Student: The target is an M67 family peptidase from a Thermoproteota archaeon: MGPLKVEIPERIIEEILRHAMEEMPREACGLLIGRIESSKVLVRGIHRARNLSESHSLYEVDPRDTYRAIEEAESSGLELIGVYHSHPLGAPVPSKIDEERAIPGLIYLIVSGDGSFKAFRLVGDRFEELEISRCIS

The starting design is a 91-residue minibinder: QESEEEREEILKAIKKLVQENKELLKIVLEDPDIDEEIKEEFRSFYKKVRKMFSSKDVDLARVYRLLILFRQILMFYLRKDDDDDDDDDDQ

Computed backbone of the complex, before any changes:
Amino acid sequence: MGPLKVEIPERIIEEILRHAMEEMPREACGLLIGRIESSKVLVRGIHRARNLSESHSLYEVDPRDTYRAIEEAESSGLELIGVYHSHPLGAPVPSKIDEERAIPGLIYLIVSGDGSFKAFRLVGDRFEELEISRCIS
Amino acid sequence: QESEEEREEILKAIKKLVQENKELLKIVLEDPDIDEEIKEEFRSFYKKVRKMFSSKDVDLARVYRLLILFRQILMFYLRKDDDDDDDDDDQ
Repeated sequence: MGPLKVEIPERIIEEILRHAMEEMPREACGLLIGRIESSKVLVRGIHRARNLSESHSLYEVDPRDTYRAIEEAESSGLELIGVYHSHPLGAPVPSKIDEERAIPGLIYLIVSGDGSFKAFRLVGDRFEELEISRCIS
Repeated sequence: QESEEEREEILKAIKKLVQENKELLKIVLEDPDIDEEIKEEFRSFYKKVRKMFSSKDVDLARVYRLLILFRQILMFYLRKDDDDDDDDDDQ
């Protein structure tokens, strides 16, 4: 099995960045909706989530938003494929807590306050960075 | 993919998760502090995932991910260090 790649439309990147800016100085978070294929993950939409954490260095997705994202994805013939969150004051790299909380099989997209971003997945108990491909549609 | 051994491992994990989610859901459904609207949504969702698992063309990886997510959602609702001994009126 080759390395997993993430394909993200520019409009979705822009929406995630806007959400991150709106939530500063708190972490923004939300769900990624799309399709998982053998060699790539196709992002098709997002569902913004409420962050239940008061901390600027933690996020906790409201489970009502997770449930709604799953319903939205399934009703559209898609699936919940990942989570995004922002590090408003830090680099777009996962924290220890991000790794400990990660669900195998999901993609984790991290956005920095400067607009840079990276994607990860668990391999064993460690994140591996994934290649991102930006697309118009 | 995948060997028959890998398929057997994911099936074993799914069956364990189904049982775990069934037990957690039971506790959520019996908790009077949780909104009835939320309970109905969770009950409906659990039934939907069980139906997916029973289908002939099941995507086992998808079912596994949904069950993991649902377990996390259920566990979030049940993390109560302060008042879980006062919700025992489920006679």

What does the site look like?

Tutor: One target helix presents Pro63, Arg64, Thr66, Tyr67, Ile70 and Glu74. Nearby are Glu79 and Leu80 on a strand, and a loop running from Ile103 to Leu106, so the surface mixes hydrophobic patches with charges. All structures and binding outcomes here are computed predictions, not experimental findings. Each step makes swaps in the binder and is compared with the baseline, the best design so far.

Student: Is binding impaired by swapping phenylalanine 45 to tryptophan, in the binder's second helix?

Tutor: Yes, it is predicted to be impaired. Neither the starting design nor this variant settles into a reliable pose, so contacts cannot tell us why. Phe45 stays.

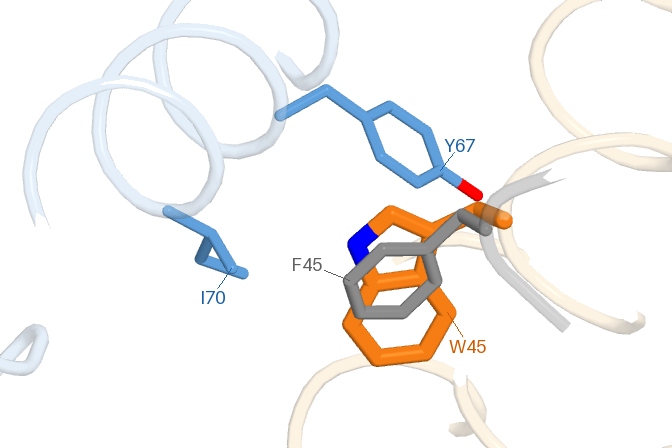
Phenylalanine 45 to tryptophan, with the old side chain gray, the new one orange, and target Tyr67 and Ile70 blue. These views use one predicted model apiece and draw its polar contacts as dashes; the discussion ignores those that don't recur across predictions.

Student: Where does methionine 52 to lysine, with isoleucine 73 to methionine, land relative to the baseline?

Tutor: Far above it in predicted binding, and a well-defined pose appears. Lys52, in the binder's second helix, forms a salt bridge with target Glu74. Met73, in the third, rests against target Pro63, Thr66 and Tyr67. A charge pair and a flexible hydrophobic side chain plausibly anchor one helix each, though neither can be credited separately. Both swaps enter the baseline.

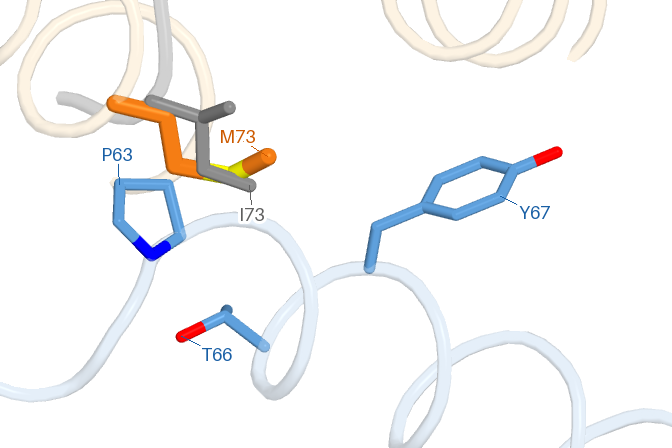
Isoleucine 73 to methionine, with target Pro63, Thr66 and Tyr67.

Student: Would glutamate 41 to glutamine, with isoleucine 68 to valine, be a gain or a loss?

Tutor: Neither one, as modelled. In the second helix, Gln41 still lies against target Tyr67 but lacks the glutamate's salt bridges to target Arg64 and Arg68. Binder Glu37 also loses its bridge to Arg64, and binder Ser44 its hydrogen bond to Tyr67. In the third helix, Val68 meets target Ile103 as the isoleucine does. Those polar links may be worth little, perhaps because water competes for them. The baseline stands.

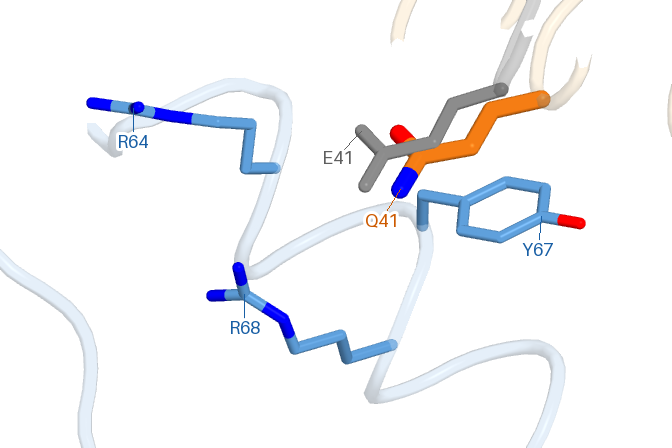
Glutamate 41 to glutamine, with target Arg64, Tyr67 and Arg68.

Student: Is leucine 69 to valine, in the third helix, an upgrade or a downgrade?

Tutor: A predicted downgrade. Leu69 sits against target Ile103, whereas the shorter valine only grazes target Thr66, Ile70, Leu80 and Ile103. Binder Glu41 loses its bridge to target Arg64, and binder Gln72 its hydrogen bond to the backbone of target Arg101. In this setting valine seems to leave the patch underfilled, and the swap is dropped.

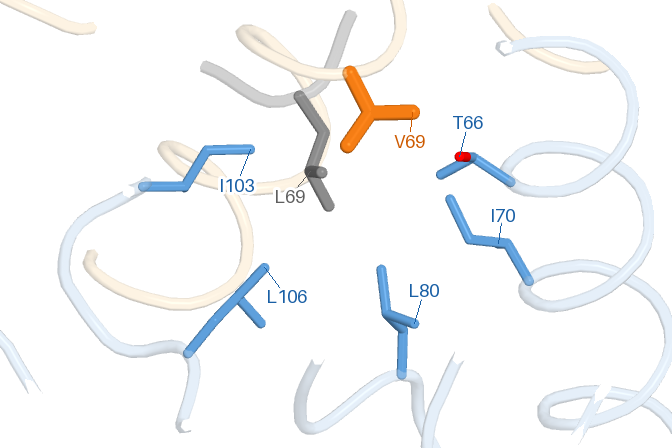
Leucine 69 to valine, with target Thr66, Ile70, Leu80, Ile103 and Leu106.

Student: Is binding impaired by arginine 65 to tyrosine together with leucine 69 to phenylalanine?

Tutor: Yes, severely in the prediction, and no dependable pose remains. In the baseline's third helix, Arg65 pairs with target Glu79 and lies along target Gly105 and Leu106, while Leu69 meets target Ile103. The two rings remove a positive charge and may crowd that loop, but the blame cannot be divided. Neither is kept.

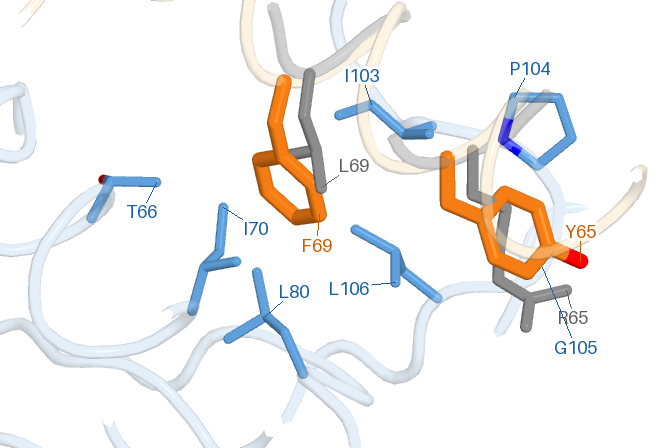
Arginine 65 to tyrosine and leucine 69 to phenylalanine, with target residues including Leu80, Ile103, Gly105 and Leu106.

Student: Where does glutamate 41 to tyrosine land?

Tutor: Far below the baseline in computed binding. Tyr41 touches target Tyr67 and hydrogen-bonds to the backbone of target Pro63, but the bridges to target Arg64 and Arg68 go. Binder Glu37 loses its bridge too, and binder Ser44 and Met73 lose their contacts with Tyr67. Since the glutamine variant sheds the same bridges harmlessly, the likelier culprit is a bulky ring disturbing its neighbours. Glu41 stays.

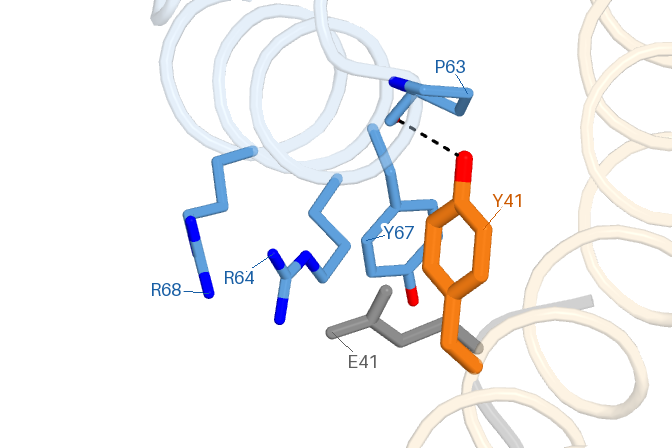
Glutamate 41 to tyrosine, with target Pro63, Arg64, Tyr67 and Arg68.

Student: Would lysine 48 to leucine, in the second helix, be a gain or a loss?

Tutor: A predicted gain. Lys48 forms salt bridges with target Glu71 and Glu74; Leu48 instead nestles against target Ile70 and Glu74. Covering nonpolar surface apparently outweighs both those bridges and the hydrogen bond from binder Ser44 to target Tyr67, which also goes. Leu48 joins the baseline.

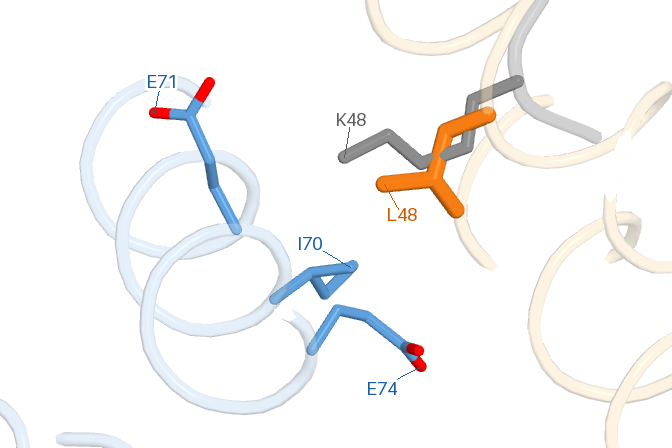
Lysine 48 to leucine, with target Ile70, Glu71 and Glu74.

Student: Is glutamate 37 to asparagine, with leucine 69 to aspartate, an upgrade or a downgrade?

Tutor: A large downgrade as modelled, leaving the binder's placement uncertain. In the baseline, Glu37 bridges from the second helix to target Arg64, and Leu69 touches target Ile103. Asparagine removes the charge pairing, and burying aspartate beside hydrophobic residues probably carries a heavy cost in shed water. Either could contribute, and both are discarded.

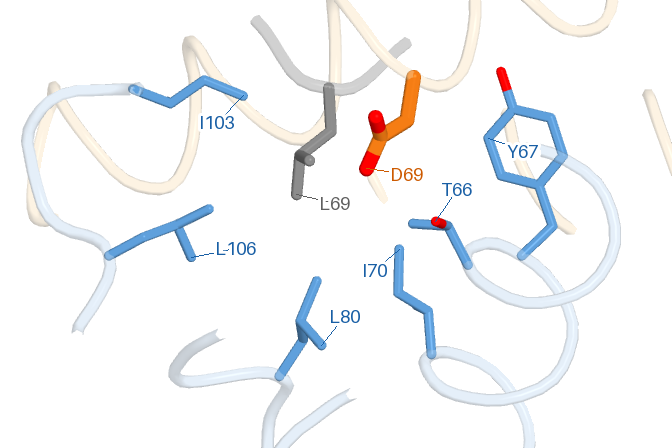
Leucine 69 to aspartate, with target residues including Ile70, Leu80, Ile103 and Leu106.

Student: Is binding impaired by glutamate 41 to arginine plus lysine 52 to alanine?

Tutor: Yes, predicted binding falls sharply, with no trustworthy pose. Arg41 puts a positive charge where glutamate pairs with target Arg64 and Arg68, and Ala52 cannot replace the lysine's bridge to target Glu74. Repulsion, bulk and a missing anchor are all plausible causes. The baseline is unchanged.

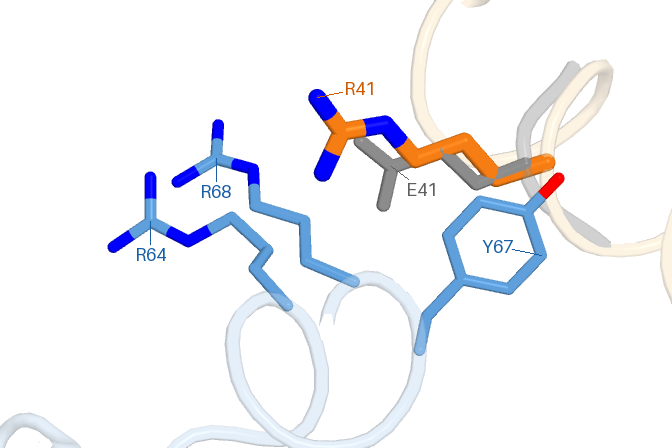
Glutamate 41 to arginine, with target Arg64, Tyr67 and Arg68.

Student: Where does arginine 65 to isoleucine land on its own?

Tutor: Far below the baseline in the prediction, again without a settled pose. Isoleucine is short, branched and uncharged, so it cannot bridge to target Glu79 as Arg65 does while lying across target Gly105. This single swap suggests that arginine's reach, charge or both matter greatly. Arg65 stays.

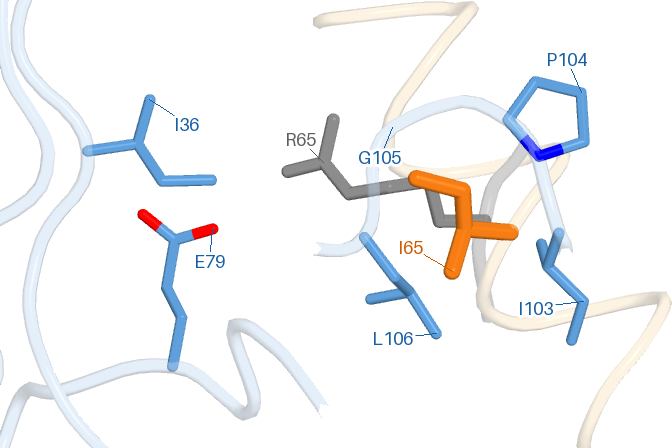
Arginine 65 to isoleucine, with target residues including Ile36, Glu79 and Gly105.

Student: Would glutamate 41 to isoleucine, with phenylalanine 45 to leucine, be a gain or a loss?

Tutor: A computed loss. Ile41 touches target Arg64 and Tyr67 but forms no salt bridges, while Leu45 keeps the phenylalanine's partners, target Tyr67 and Ile70. The pose shifts: binder Ser44 and Leu69 gain packing against target Tyr67 and Ile70, but binder Arg65, Ile68 and Met73 slip off target Gly105, Ile103 and Tyr67, respectively. That exchange seems unfavorable, and the pair is dropped.

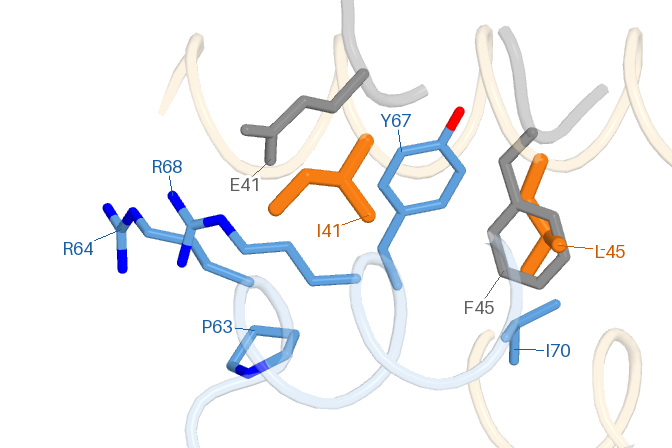
Glutamate 41 to isoleucine and phenylalanine 45 to leucine, with target Pro63, Arg64, Tyr67, Arg68 and Ile70.

Student: Is phenylalanine 45 to leucine, with leucine 69 to valine, an upgrade or a downgrade?

Tutor: A predicted upgrade. Leu45 retains contact with target Tyr67 and Ile70, and Val69 fits against target Leu80 as well as Ile103. Binder Ser44 gains packing with target Tyr67, although binder Glu41 loses its bridge to target Arg68 and binder Leu48 leaves target Ile70. Both swaps enter the baseline.

Student: Why does valine fare differently this time?

Tutor: Perhaps two smaller side chains let the helices seat together against the target. But Leu48 is also new since the lone valine swap, so the difference cannot be assigned to Leu45 alone.

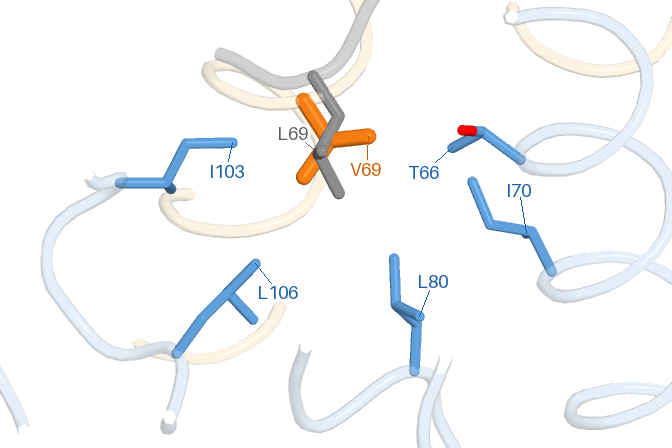
Leucine 69 to valine, with target Thr66, Ile70, Leu80, Ile103 and Leu106.

Student: Is binding impaired by serine 44 to threonine plus aspartate 87 to alanine?

Tutor: No, it is expected to be preserved. In the second helix, Thr44 leans on target Tyr67 as the serine does, its extra methyl apparently adding little. Position 87, in the binder's acidic tail, has no lasting target contact either way. Neither swap is carried forward.

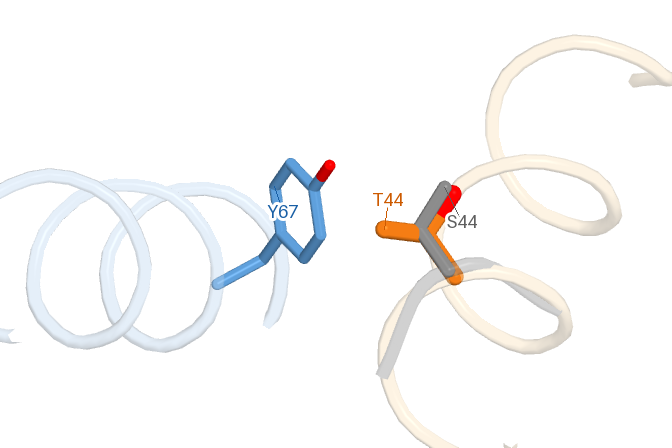
Serine 44 to threonine, with target Tyr67.

Student: Where does arginine 62 to histidine, in the third helix, land?

Tutor: On par with the baseline, as modelled. Arg62 bridges to target Glu74 and Glu79 and hydrogen-bonds to the backbone of target Leu78. His62 gives up those links but hydrogen-bonds to Glu74 and stays against Glu79, while binder Ser44 gains a hydrogen bond to target Tyr67. These may compensate, or the bridges may contribute little. Arg62 stays.

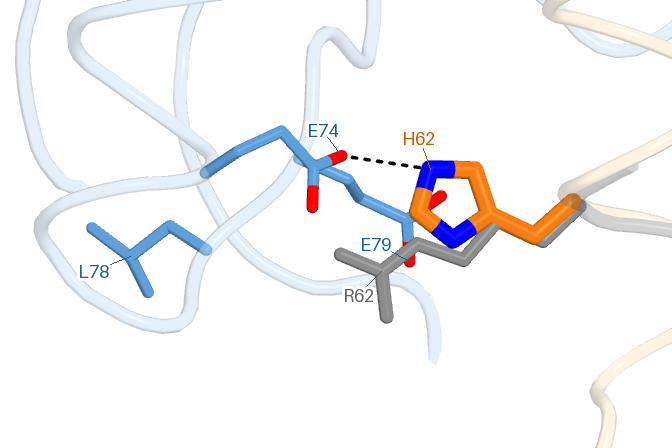
Arginine 62 to histidine, with target Glu74, Leu78 and Glu79.

Student: Would aspartate 35 to glutamate, with alanine 61 to aspartate, be a gain or a loss?

Tutor: Neither one, by prediction. Asp35, in a binder loop, has no persistent target contact, and the longer glutamate merely brushes target Arg64. Position 61, in the third helix, engages the target with neither side chain. The baseline holds.

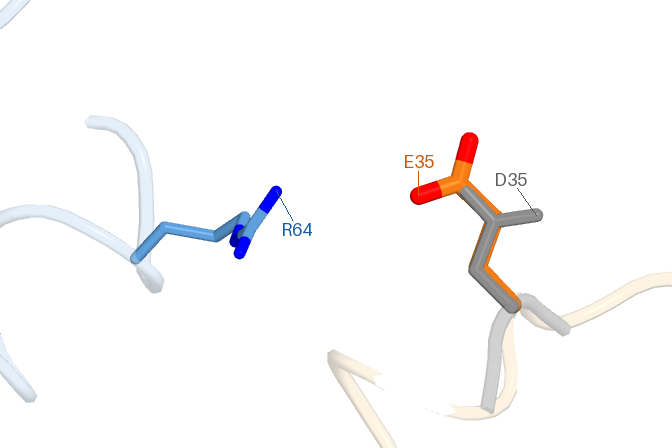
Aspartate 35 to glutamate, with target Arg64.

Student: Is lysine 80 to glutamate, with aspartate 89 to alanine, an upgrade or a downgrade?

Tutor: Neither; a sideways move in computed binding. Both positions lie in the binder's tail and make no stable target contact before or after, which probably explains why even a charge reversal passes unnoticed. Neither is adopted.

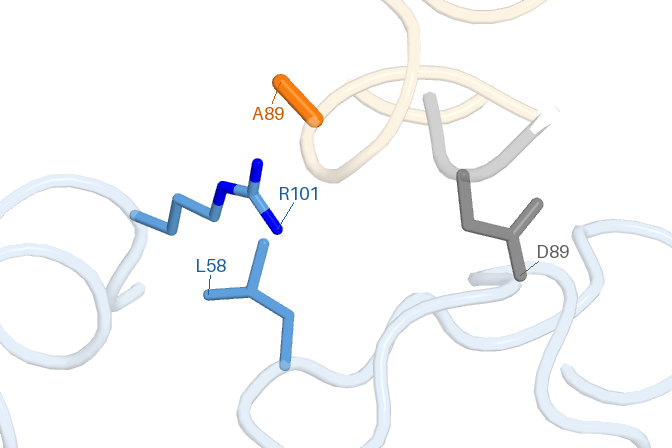
Aspartate 89 to alanine, with the old binder laid onto the new pose and target Leu58 and Arg101 drawn.

Student: Is binding impaired by aspartate 35 to glutamate alone?

Tutor: No, predicted binding is preserved. Glu35 again just reaches target Arg64, and binder Glu37 gains packing against that arginine. Such peripheral contact seems too light to matter, so Asp35 stays.

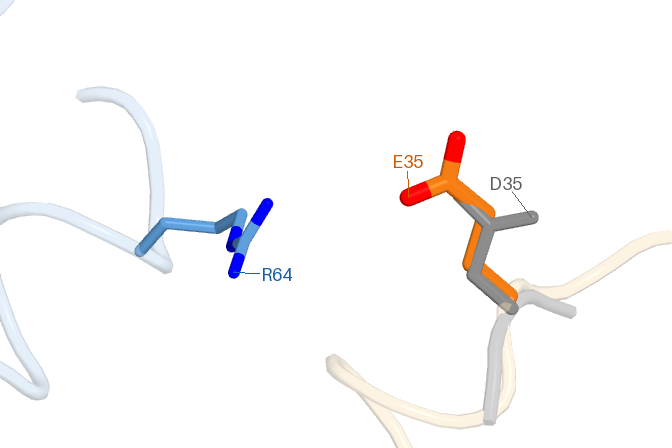
Aspartate 35 to glutamate, beside target Arg64.

Student: Where does alanine 13 to isoleucine land?

Tutor: Level with the baseline in the prediction. This position in the binder's first helix makes no sustained target contact with either residue, so the added hydrophobic bulk presumably has nothing on the target to cover. Ala13 stays.

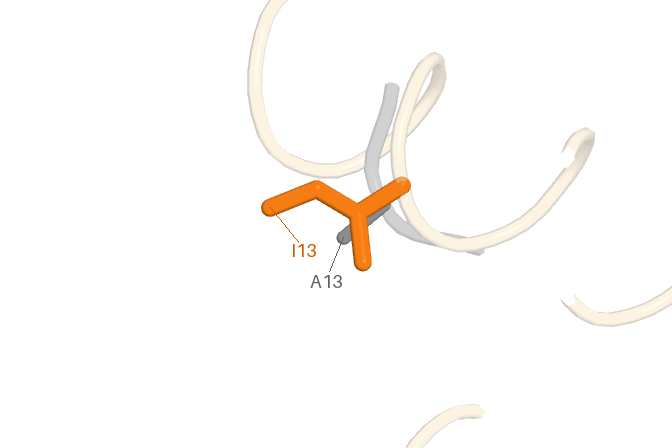
Alanine 13 to isoleucine, with no target residue close enough to be drawn.

Student: Which design is best overall?

Tutor: The one carrying phenylalanine 45 to leucine, lysine 48 to leucine, methionine 52 to lysine, leucine 69 to valine and isoleucine 73 to methionine. Its interface is confidently modelled, and its predicted binding is far better than the starting design's: QESEEEREEILKAIKKLVQENKELLKIVLEDPDIDEEIKEEFRSLYKLVRKKFSSKDVDLARVYRLLIVFRQMLMFYLRKDDDDDDDDDDQ

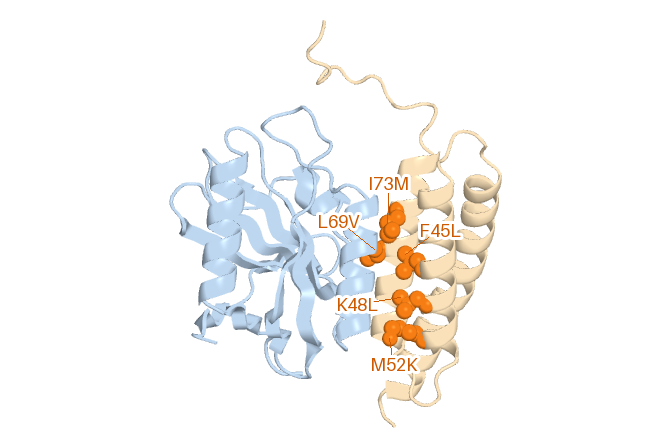
The final complex, with the target pale blue, the binder pale orange, and side chains that differ from the start as orange spheres.

Student: So what does this target want from a binder?

Tutor: The predictions favor two helices presenting a hydrophobic centre of moderately sized side chains. Binder Leu45 covers target Tyr67 and Ile70, binder Val69 meets target Leu80 and Ile103, and binder Met73 lies over target Pro63, Thr66 and Tyr67. Leucine is preferred to lysine at binder position 48. Sizes need judging together, since valine at 69 appears in both a loss and a gain. Binder Leu66, Phe76 and Tyr77 extend the packing, though no swap tests them.

Around that centre, the predictions favor complementary charges, most clearly binder Arg65 facing target Glu79. Binder Lys52 facing target Glu74 also looks useful, though it only ever changes alongside another residue. Some bridges appear dispensable: histidine serves at binder position 62, and glutamine is tolerated at 41, at least alongside Val68.

They argue against isoleucine at binder position 65, tyrosine at 41 and, in the starting design, tryptophan at 45. Paired swaps also caution against arginine or isoleucine at 41, tyrosine at 65, and aspartate or phenylalanine at 69. The swaps away from the contact face bring no predicted benefit.